The target is uracil phosphoribosyltransferase from Alphaproteobacteria, in a sequence that may be one domain of the protein.

Target sequence: MNVTVLDHPLINHYMTIIRNKNTSSSEFKSLAKRVSILMGFEVFKELTVNDHKIETPLENYDGIKINEPYPCLVSILRAGSIVVDGLSEVLPYCSTGYIGIFRDEKSLKPQTYFEKLPSNISKRKIFLCDPMLATGGSIIKSIQILNSYNCNDISIVSLLSSEIGIKNIVKKYPNYRIYTAQKDLNLNDKGFIVPGLGDAGDRLYDT

Starting sequence of the binder, a 70-residue minibinder: MSLAEREALARRMAAEILRRHDETGGDGMPELLDEYHEKSRRIFPEPAELRAFFQRLLRAIGEVNRERRQ

Modelled complex:
């Protein structure tokens, strides 16, 4: 199964506060980062390791080390950066990438306004980060951009996902993993997750 | 502020963002976007106008970026 919904009491507690319409933007941002940190424990289970021998102050020890190259954490700007910030606290050696996407009002198509990806990104495991997996459109566009750079080892990390958005991604990319803190069943007519948390960008940036 | 004035402002901010991003070695785009969102809020405090202007700014970033790379 390539979809993981984290069902942890701490995550559920913080997500309840995040969802509350009365939670300030500063507390929303702080807790969104904290949930992302907690998710890192599960998300990074898919990393591989090798044997690594060390010396403690007392004796030799047969340890382990995460295989290099380290992952790249790719933010779908702006809101995705809160997830990247949290995951970076858990594994600080990751490289970072950015994809800026907006919806053009005339064509109604997603357009890229900015890309900054490390030159060796095709050799790295990618965690594509967006706090909201609603319809999946921005995530699918981002995957297409990454695929054009020969990046095919991609997992998605979100705080809140819709059932519909998950199905859209699984149908198109059945081998990519999806990690989400919580999942809701429905989207409204505007494509917002319901009951949801509103618009993550608005909540994070006090709009 | 007229539409033409808003477009000119968005393009000036976009050029400034991209210049500052280049000067920092390319690591600070999220922070620059946060900063210019707050600058935009001071000019357009109404949420609907702010959202519309910030969308215009993102489009301008894309346009200026493409023009610079030709």
């Amino acid at each position: 199964m390539n979809v993981t919904v984290l069902d942890h009491p701490l995550i559920n507690h913080y997500m309840t506060i995040i969802r509350n319409k009365n939670t300030s933007s500063s507390e929303f941002k702080s807790l969104a980062k904290r949930v992302s940190i907690l998710m890192g424990f599960e998300v990074f289970k898919e990393l591989t390791v090798n044997d690594h021998k060390i010396e403690t102050p007392l004796e030799n020890y047969d340890g382990i080390k995460i295989n290099e190259p380290y992952p790249c954490l790719v933010s779908i700007l702006r809101a995705g950066s809160i997830v990247v910030d949290g995951l970076s606290e858990v594994l600080p050696y990751c490289s970072t990438g950015y994809i800026g996407i907006f919806r053009d009002e005339k064509s109604l198509k997603p357009q890229t306004y900015f890309e900054k990806l490390p030159s060796n990104i095709s050799k790295r495991k990618i965690f594509l980060c967006d706090p909201m997996l609603a319809t999946g459109g921005s995530i699918i566009k981002s995957i297409q951009i990454l695929n054009s750079y020969n990046c095919n080892d991609i997992s998605i990390v979100s705080l809140l996902s819709s059932e519909i958005g998950i199905k859209n991604i699984v149908k198109k990319y059945p081998n990519y993993r999806i990690y989400t803190a919580q999942k809701d069943l429905n989207l409204n007519d505007k494509g917002f997750i319901v009951p949801g948390l509103g618009d993550a960008g608005d909540r994070l940036y006090d709009t | 502020m007229s539409l033409a004035e808003r477009e000119a402002l968005a393009r000036r901010m976009a050029a400034e963002i991209l210049r500052r991003h280049d000067e920092t070695g390319g690591d600070g785009m999220p922070e620059l976007l946060d900063e210019y969102h707050e600058k935009s809020r001071r000019i357009f405090p109404e949420p609907a106008e702010l959202r519309a202007f910030f969308q215009r700014l993102l489009r301008a970033i894309g346009e200026v970026n493409r023009e610079r790379r030709q």

Every structure and every effect on binding described here is computed by a model; none has been measured.

Mutant 1: P47G

The change replaces proline with glycine at position 47 of the binder, in helix 3. In the starting design, P47 sits at the margin of the interface and makes only slight contact with the target's T207. The calculation sees no real difference in binding, so P47 stays in the parent sequence. G47 keeps the same slight contact with T207, while the binder's L33 now also packs against the target's Y113. A residue that contributes so little to the interface probably has little to lose there.

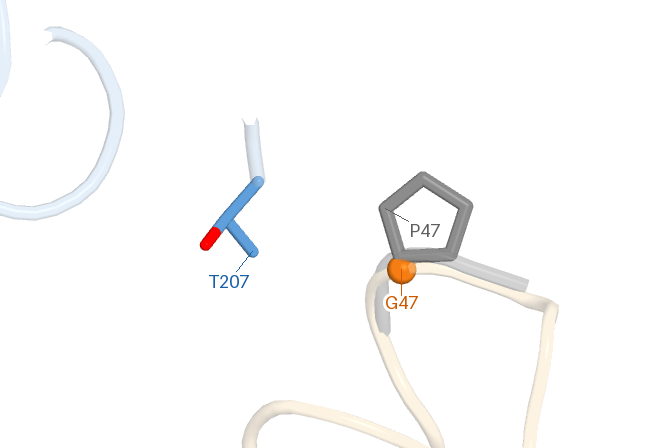
Close-up of P47G beside the target's T207, with the old side chain in gray, the new one in orange and the target's residue in blue. Each close-up shows one of several predicted models, with close polar atoms joined by dashes; a bond that most other predictions lack is treated as absent in the text.

Mutant 2: L33A

L33 lies in helix 2 of the binder, where its side chain packs against L77 and R78 of the target. The change cuts this leucine back to alanine. Predicted binding is far weaker, and the parent sequence keeps L33. A33 still reaches R78 but no longer touches L77. The likely reason is size: alanine is too short to cover the same hydrophobic surface, and nothing else fills the space.

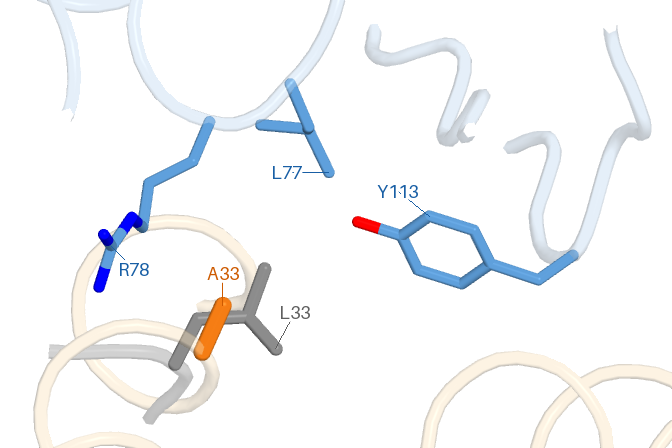
Close-up of L33A with the target's L77, R78 and Y113.

Mutant 3: L58A

This change makes the same substitution in helix 3. L58 of the binder packs against two aromatic residues of the target, F102 and Y113. The mutant is predicted to bind worse, so L58 remains. A58 still touches both F102 and Y113, which means that a list of contacting residues alone doesn't show the loss. Alanine offers much less surface to the two rings, and that is probably what costs affinity in the model.

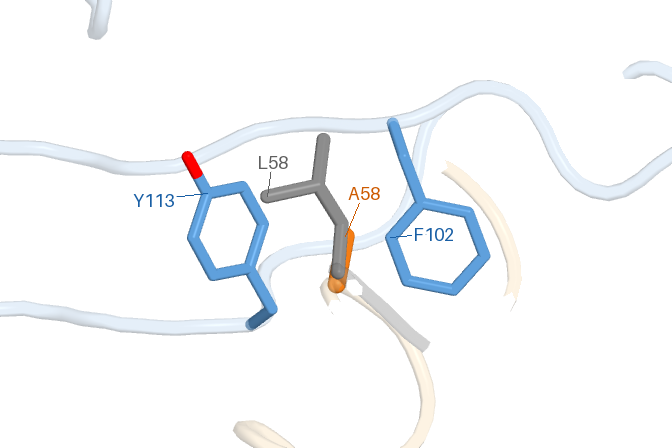
Close-up of L58A with the target's F102 and Y113.

Mutant 4: G62A

G62 is in helix 3 of the binder, close to the target's Y113 but hardly in contact with it. The change adds a single methyl group. It is expected neither to enhance nor to reduce affinity noticeably, and the parent sequence is unchanged. A62 does pack against Y113. Elsewhere, L33 also meets Y113, and the side chains of R51 and N65 hydrogen-bond to the backbone of T207 and Y113 respectively. These extra contacts bring no predicted gain, and the model gives no clear reason why.

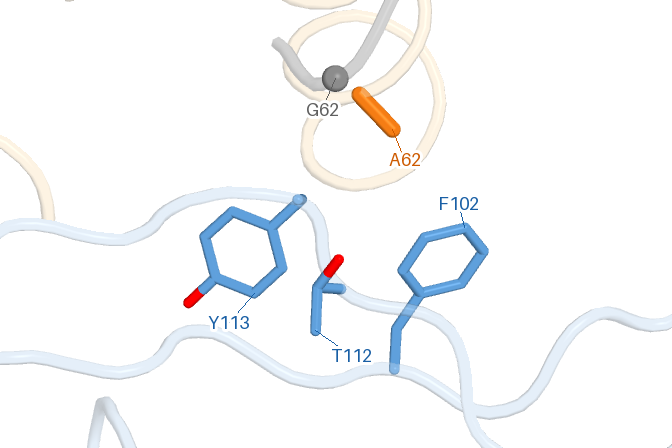
Close-up of G62A with the target's F102, T112 and Y113.

Mutant 5: L58R

Position 58 changes again, this time from leucine to arginine. The parent's L58 packs against F102 and Y113 of the target, and the new side chain is longer and positively charged. Predicted binding is essentially level with the parent, which keeps its leucine. R58 packs against the same two aromatic residues. Arginine's long side chain can lie against aromatic rings, so reach and bulk may matter more here than being purely hydrophobic.

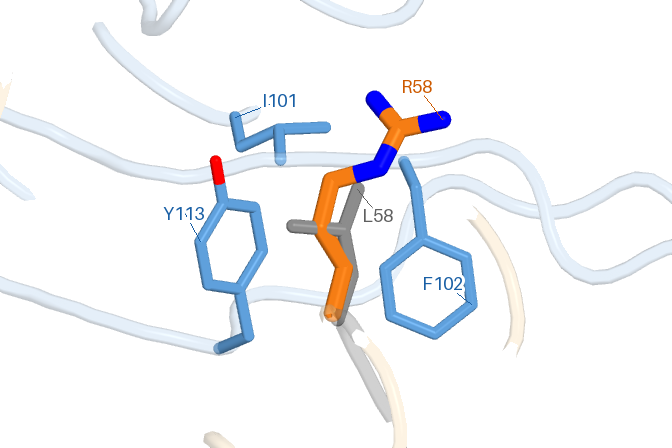
Close-up of L58R with the target's I101, F102 and Y113.

Mutant 6: R51W

R51, in helix 3 of the binder, forms a salt bridge with the target's D202. The change puts a large, uncharged aromatic residue in its place. This mutant is disfavored by the calculation, and R51 is retained. W51 finds no lasting contact with the target. The binder's R41 also loses its hydrogen bonds to the backbone of Y205 and D206, although L33 gains packing on Y113 and D34 on Y205. Tryptophan cannot pair with an acidic residue as arginine does, which probably explains at least part of the loss.

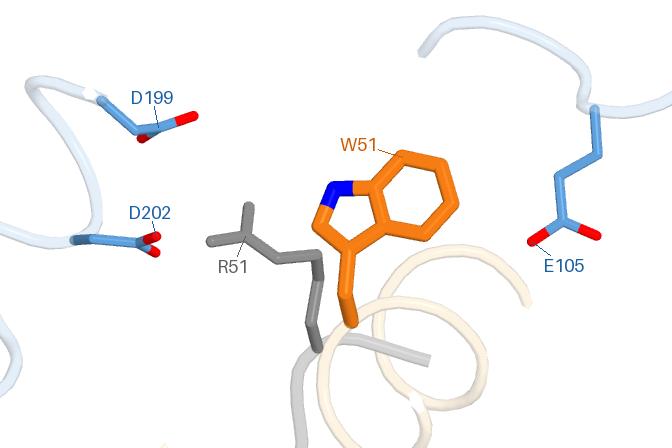
Close-up of R51W with the target's E105, D199 and D202.

Mutant 7: G26A

G26 belongs to the binder's loop between helices 1 and 2, and it only grazes Y98 and K116 of the target. The change to alanine adds one methyl group. Binding is predicted to hold steady, with no reason to replace the parent. A26 keeps a faint contact with K116 but not with Y98, and N65 gains a side-chain hydrogen bond to the backbone of Y113. The change is small and sits where contact is already sparse, which fits the flat result.

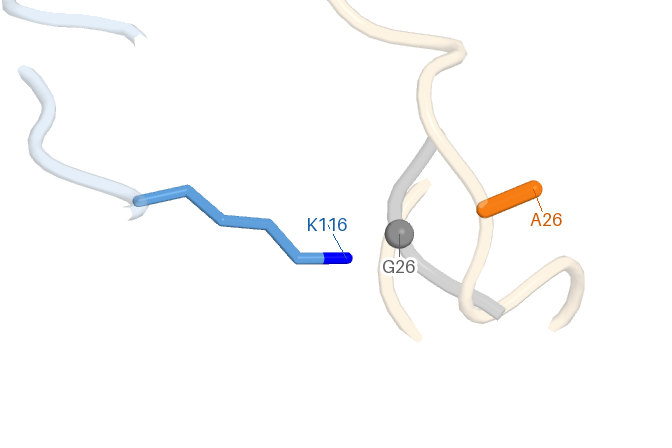
Close-up of G26A with the target's K116.

Mutant 8: R59K

R59 in helix 3 of the binder packs against the target's F102. The change to lysine keeps the positive charge but alters the group that carries it. The model rates the mutant and the parent about equally, and R59 stays. K59 packs against F102 as well. Both side chains are long and positively charged, so the swap probably preserves most of what this position offers, including a charge suited to the acidic D104 and E105 nearby on the target.

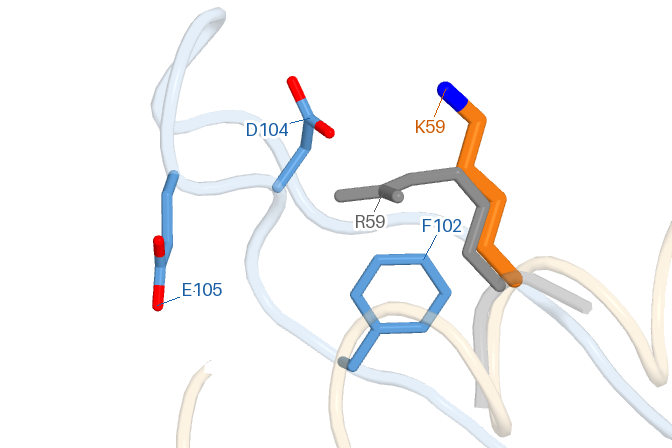
Close-up of R59K with the target's F102, D104 and E105.

Mutant 9: L50V

L50 is in helix 3 of the binder, where it makes slight contact with the target's T207. Valine is also hydrophobic but a little smaller. Predicted affinity does not shift appreciably, and the parent sequence goes forward as it was. V50 has no steady contact with the target, while D34 gains packing on Y205 and H37 gains a hydrogen bond to R78. The original contact was slight, so losing it may simply cost little.

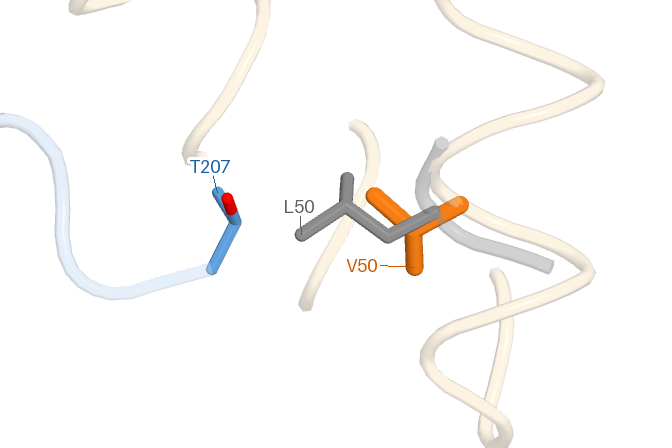
Close-up of L50V with the target's T207.

Mutant 10: L58Y

Here position 58 receives a tyrosine, in place of the leucine that packs against the target's F102 and Y113. The new side chain is larger and aromatic, with a polar hydroxyl group. The calculation favors neither version, so L58 is kept. Y58 packs against F102 and Y113 too. Q55 gains a side-chain hydrogen bond to the backbone of E105, but F54 loses its packing on R78 and R59 its packing on F102. Tyrosine has enough bulk to cover the aromatic patch, and the gains and losses around it may roughly cancel.

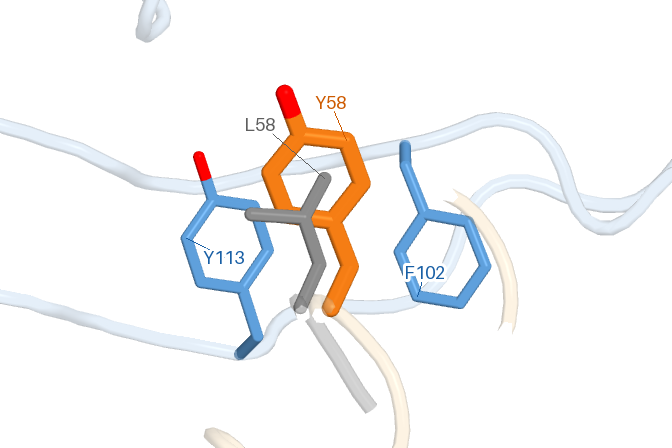
Close-up of L58Y with the target's F102 and Y113.

Mutant 11: D34K

D34, in helix 2 of the binder, forms a salt bridge with the target's R78. The change reverses its charge. The mutant is predicted to diminish binding, and D34 remains in the parent. K34 packs against Y205 but lies near the target's K29, which is also positive. Packing of H37 and F54 on R78 disappears, as does the hydrogen bond from R41 to the backbone of Y205, though L33 gains contact with Y113. The likely cause is charge: an attraction to R78 is lost, and a positive side chain now sits in positive surroundings.

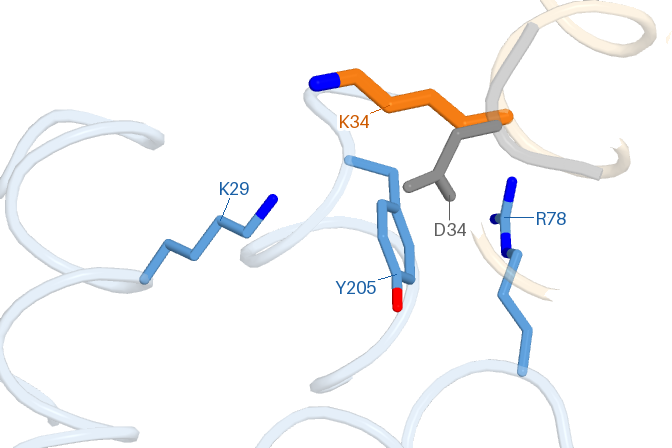
Close-up of D34K with the target's K29, R78 and Y205.

Mutant 12: H37F

H37 is in helix 2 of the binder and packs against R78 and Y205 of the target. The change replaces histidine's ring with the more hydrophobic ring of phenylalanine. Predicted binding is stronger, and H37F is carried forward in a new parent sequence. F37 keeps the contacts with R78 and Y205 and adds packing on T207. A greasy aromatic ring probably suits this spot, where it can lie against both a tyrosine and the long side chain of an arginine.

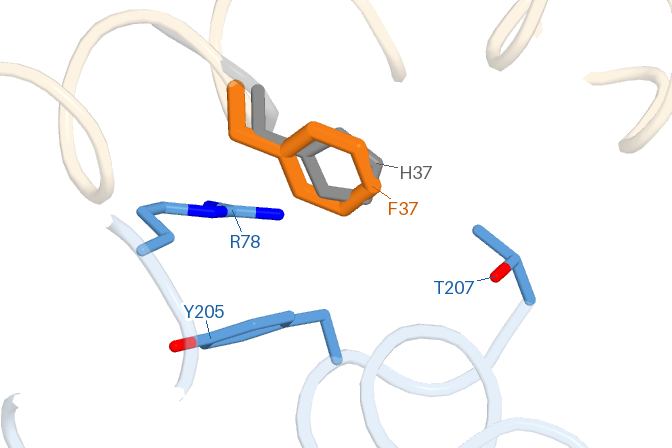
Close-up of H37F with the target's R78, Y205 and T207.

Mutant 13: F37M

The next change is at the same position, from the parent's phenylalanine to methionine. F37 packs against the target's R78, Y205 and T207; methionine is hydrophobic too, but flexible and without a ring. The mutant is expected to reduce affinity, and F37 is kept. M37 holds on to T207 alone. In helix 3, L58 loses its packing on F102, and R59 exchanges a salt bridge with D104 for one with E105. The result suggests that hydrophobicity is not enough at this position and that the aromatic ring matters.

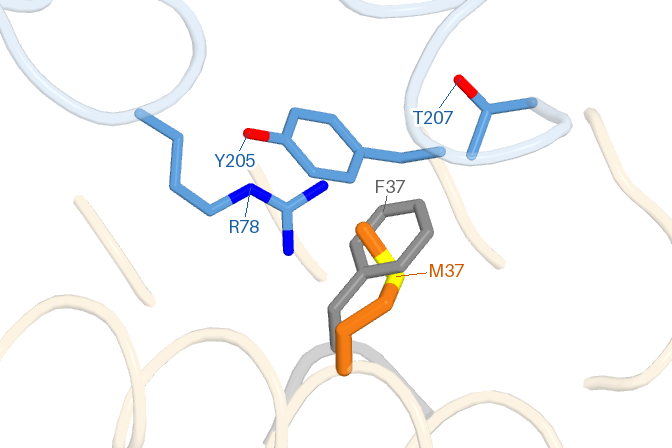
Close-up of F37M with the target's R78, Y205 and T207.

Mutant 14: R41K

R41, in helix 2 of the binder, uses its side chain to hydrogen-bond to the backbone of Y205 and D206 on the target. Lysine retains the positive charge. Even so, the model predicts weaker binding, and R41 stays. K41 keeps the hydrogen bond to D206 but not the one to Y205, and L50 loses its packing on T207. Arginine has more hydrogen-bonding groups than lysine, so it is probably better able to serve both backbone sites at once.

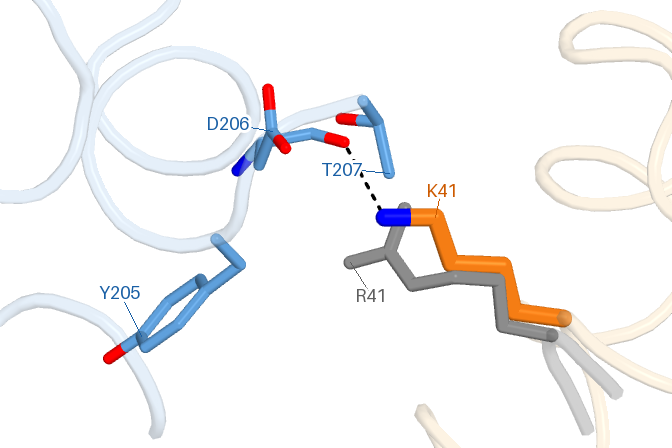
Close-up of R41K with the target's Y205, D206 and T207.

Mutant 15: R66G

R66 lies near the end of helix 3 of the binder and makes marginal contact with the target's T112. The change to glycine removes the whole side chain, charge included. Predicted binding stays about where it was, and the parent sequence is not altered. G66 has no steady contact with the target. The arginine was apparently adding little at this edge of the interface.

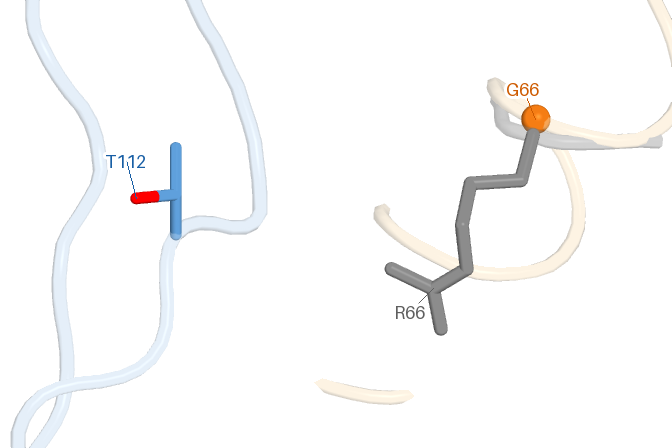
Close-up of R66G with the target's T112.

Mutant 16: G26K

The loop position 26 changes once more, now from glycine to lysine. G26 makes only faint contact with the target's Y98 and K116. The calculation again finds no meaningful difference, and G26 is retained. K26 touches the same two residues just as lightly. The long new side chain finds no firm partner, and with K116 close by, a second positive charge has no obvious advantage.

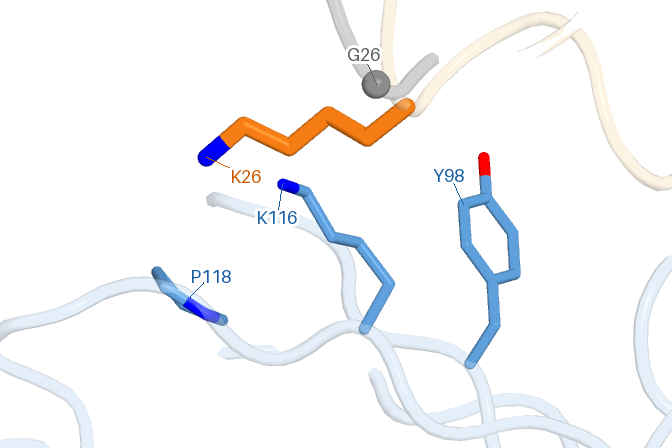
Close-up of G26K with the target's Y98, K116 and P118.

Mutant 17: H21N

H21 is in helix 1 of the binder, where it packs against the target's F114. The change to asparagine gives a smaller, polar side chain with no ring. It is predicted to boost binding, and H21N joins H37F in the parent sequence. N21 barely meets F114. Nearby, D27 gains packing on Y98 and M29 on L77, while P30 loses its contact with S81. The smaller residue may let the neighboring loop and helix settle more closely, but the contacts do not settle the question.

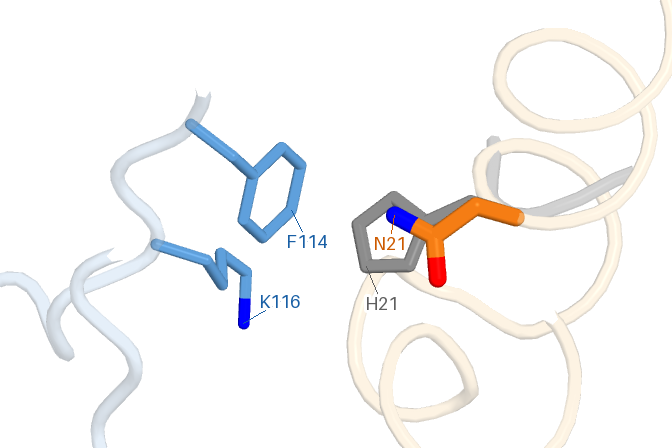
Close-up of H21N with the target's F114 and K116.

The final design

The best design overall carries H37F and H21N, and its predicted binding is far stronger than that of the starting design. The model is confident in the interface.

Final sequence of the binder: MSLAEREALARRMAAEILRRNDETGGDGMPELLDEYFEKSRRIFPEPAELRAFFQRLLRAIGEVNRERRQ

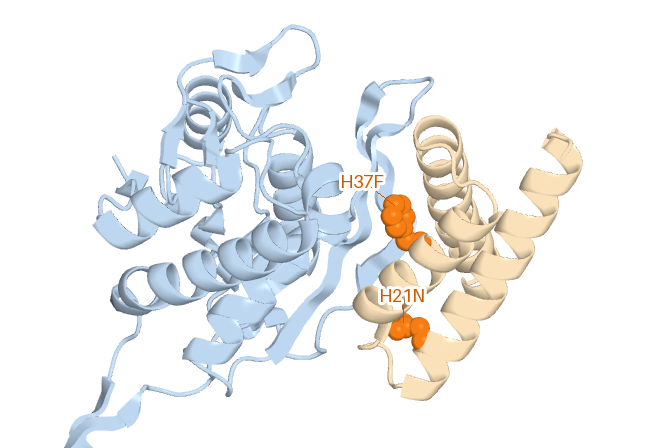
The whole final complex, with the target in pale blue, the binder in pale orange and the side chains that differ from the start shown as orange spheres.

What this target wants from a binder

The predictions favor a binder that combines hydrophobic packing with well-placed charges. Position 33 needs a hydrophobic side chain with leucine's reach, to cover the target's L77; trimming it to alanine is the most damaging change seen. Position 58 needs bulk against F102 and Y113. Leucine, arginine and tyrosine all serve about equally well there, and alanine does not. Position 37 favors phenylalanine against R78, Y205 and T207, over both histidine and methionine.

The charges should complement the target's own. An acidic residue at 34 faces R78, and a basic one at 51 faces D202; a lysine at 34 or a tryptophan at 51 is best avoided. At 41, arginine is preferred to lysine, so positive charge alone is not enough. At 59, either one is acceptable.

Asparagine is favored over histidine at 21, though the reason is uncertain and no other residue has been tried there. Positions 26, 47, 50, 62 and 66 tolerate the changes tested, so they offer room for adjustment but little sign of added affinity. L18, M29, P30 and I61 also pack against the target in the final model, but their importance is untested.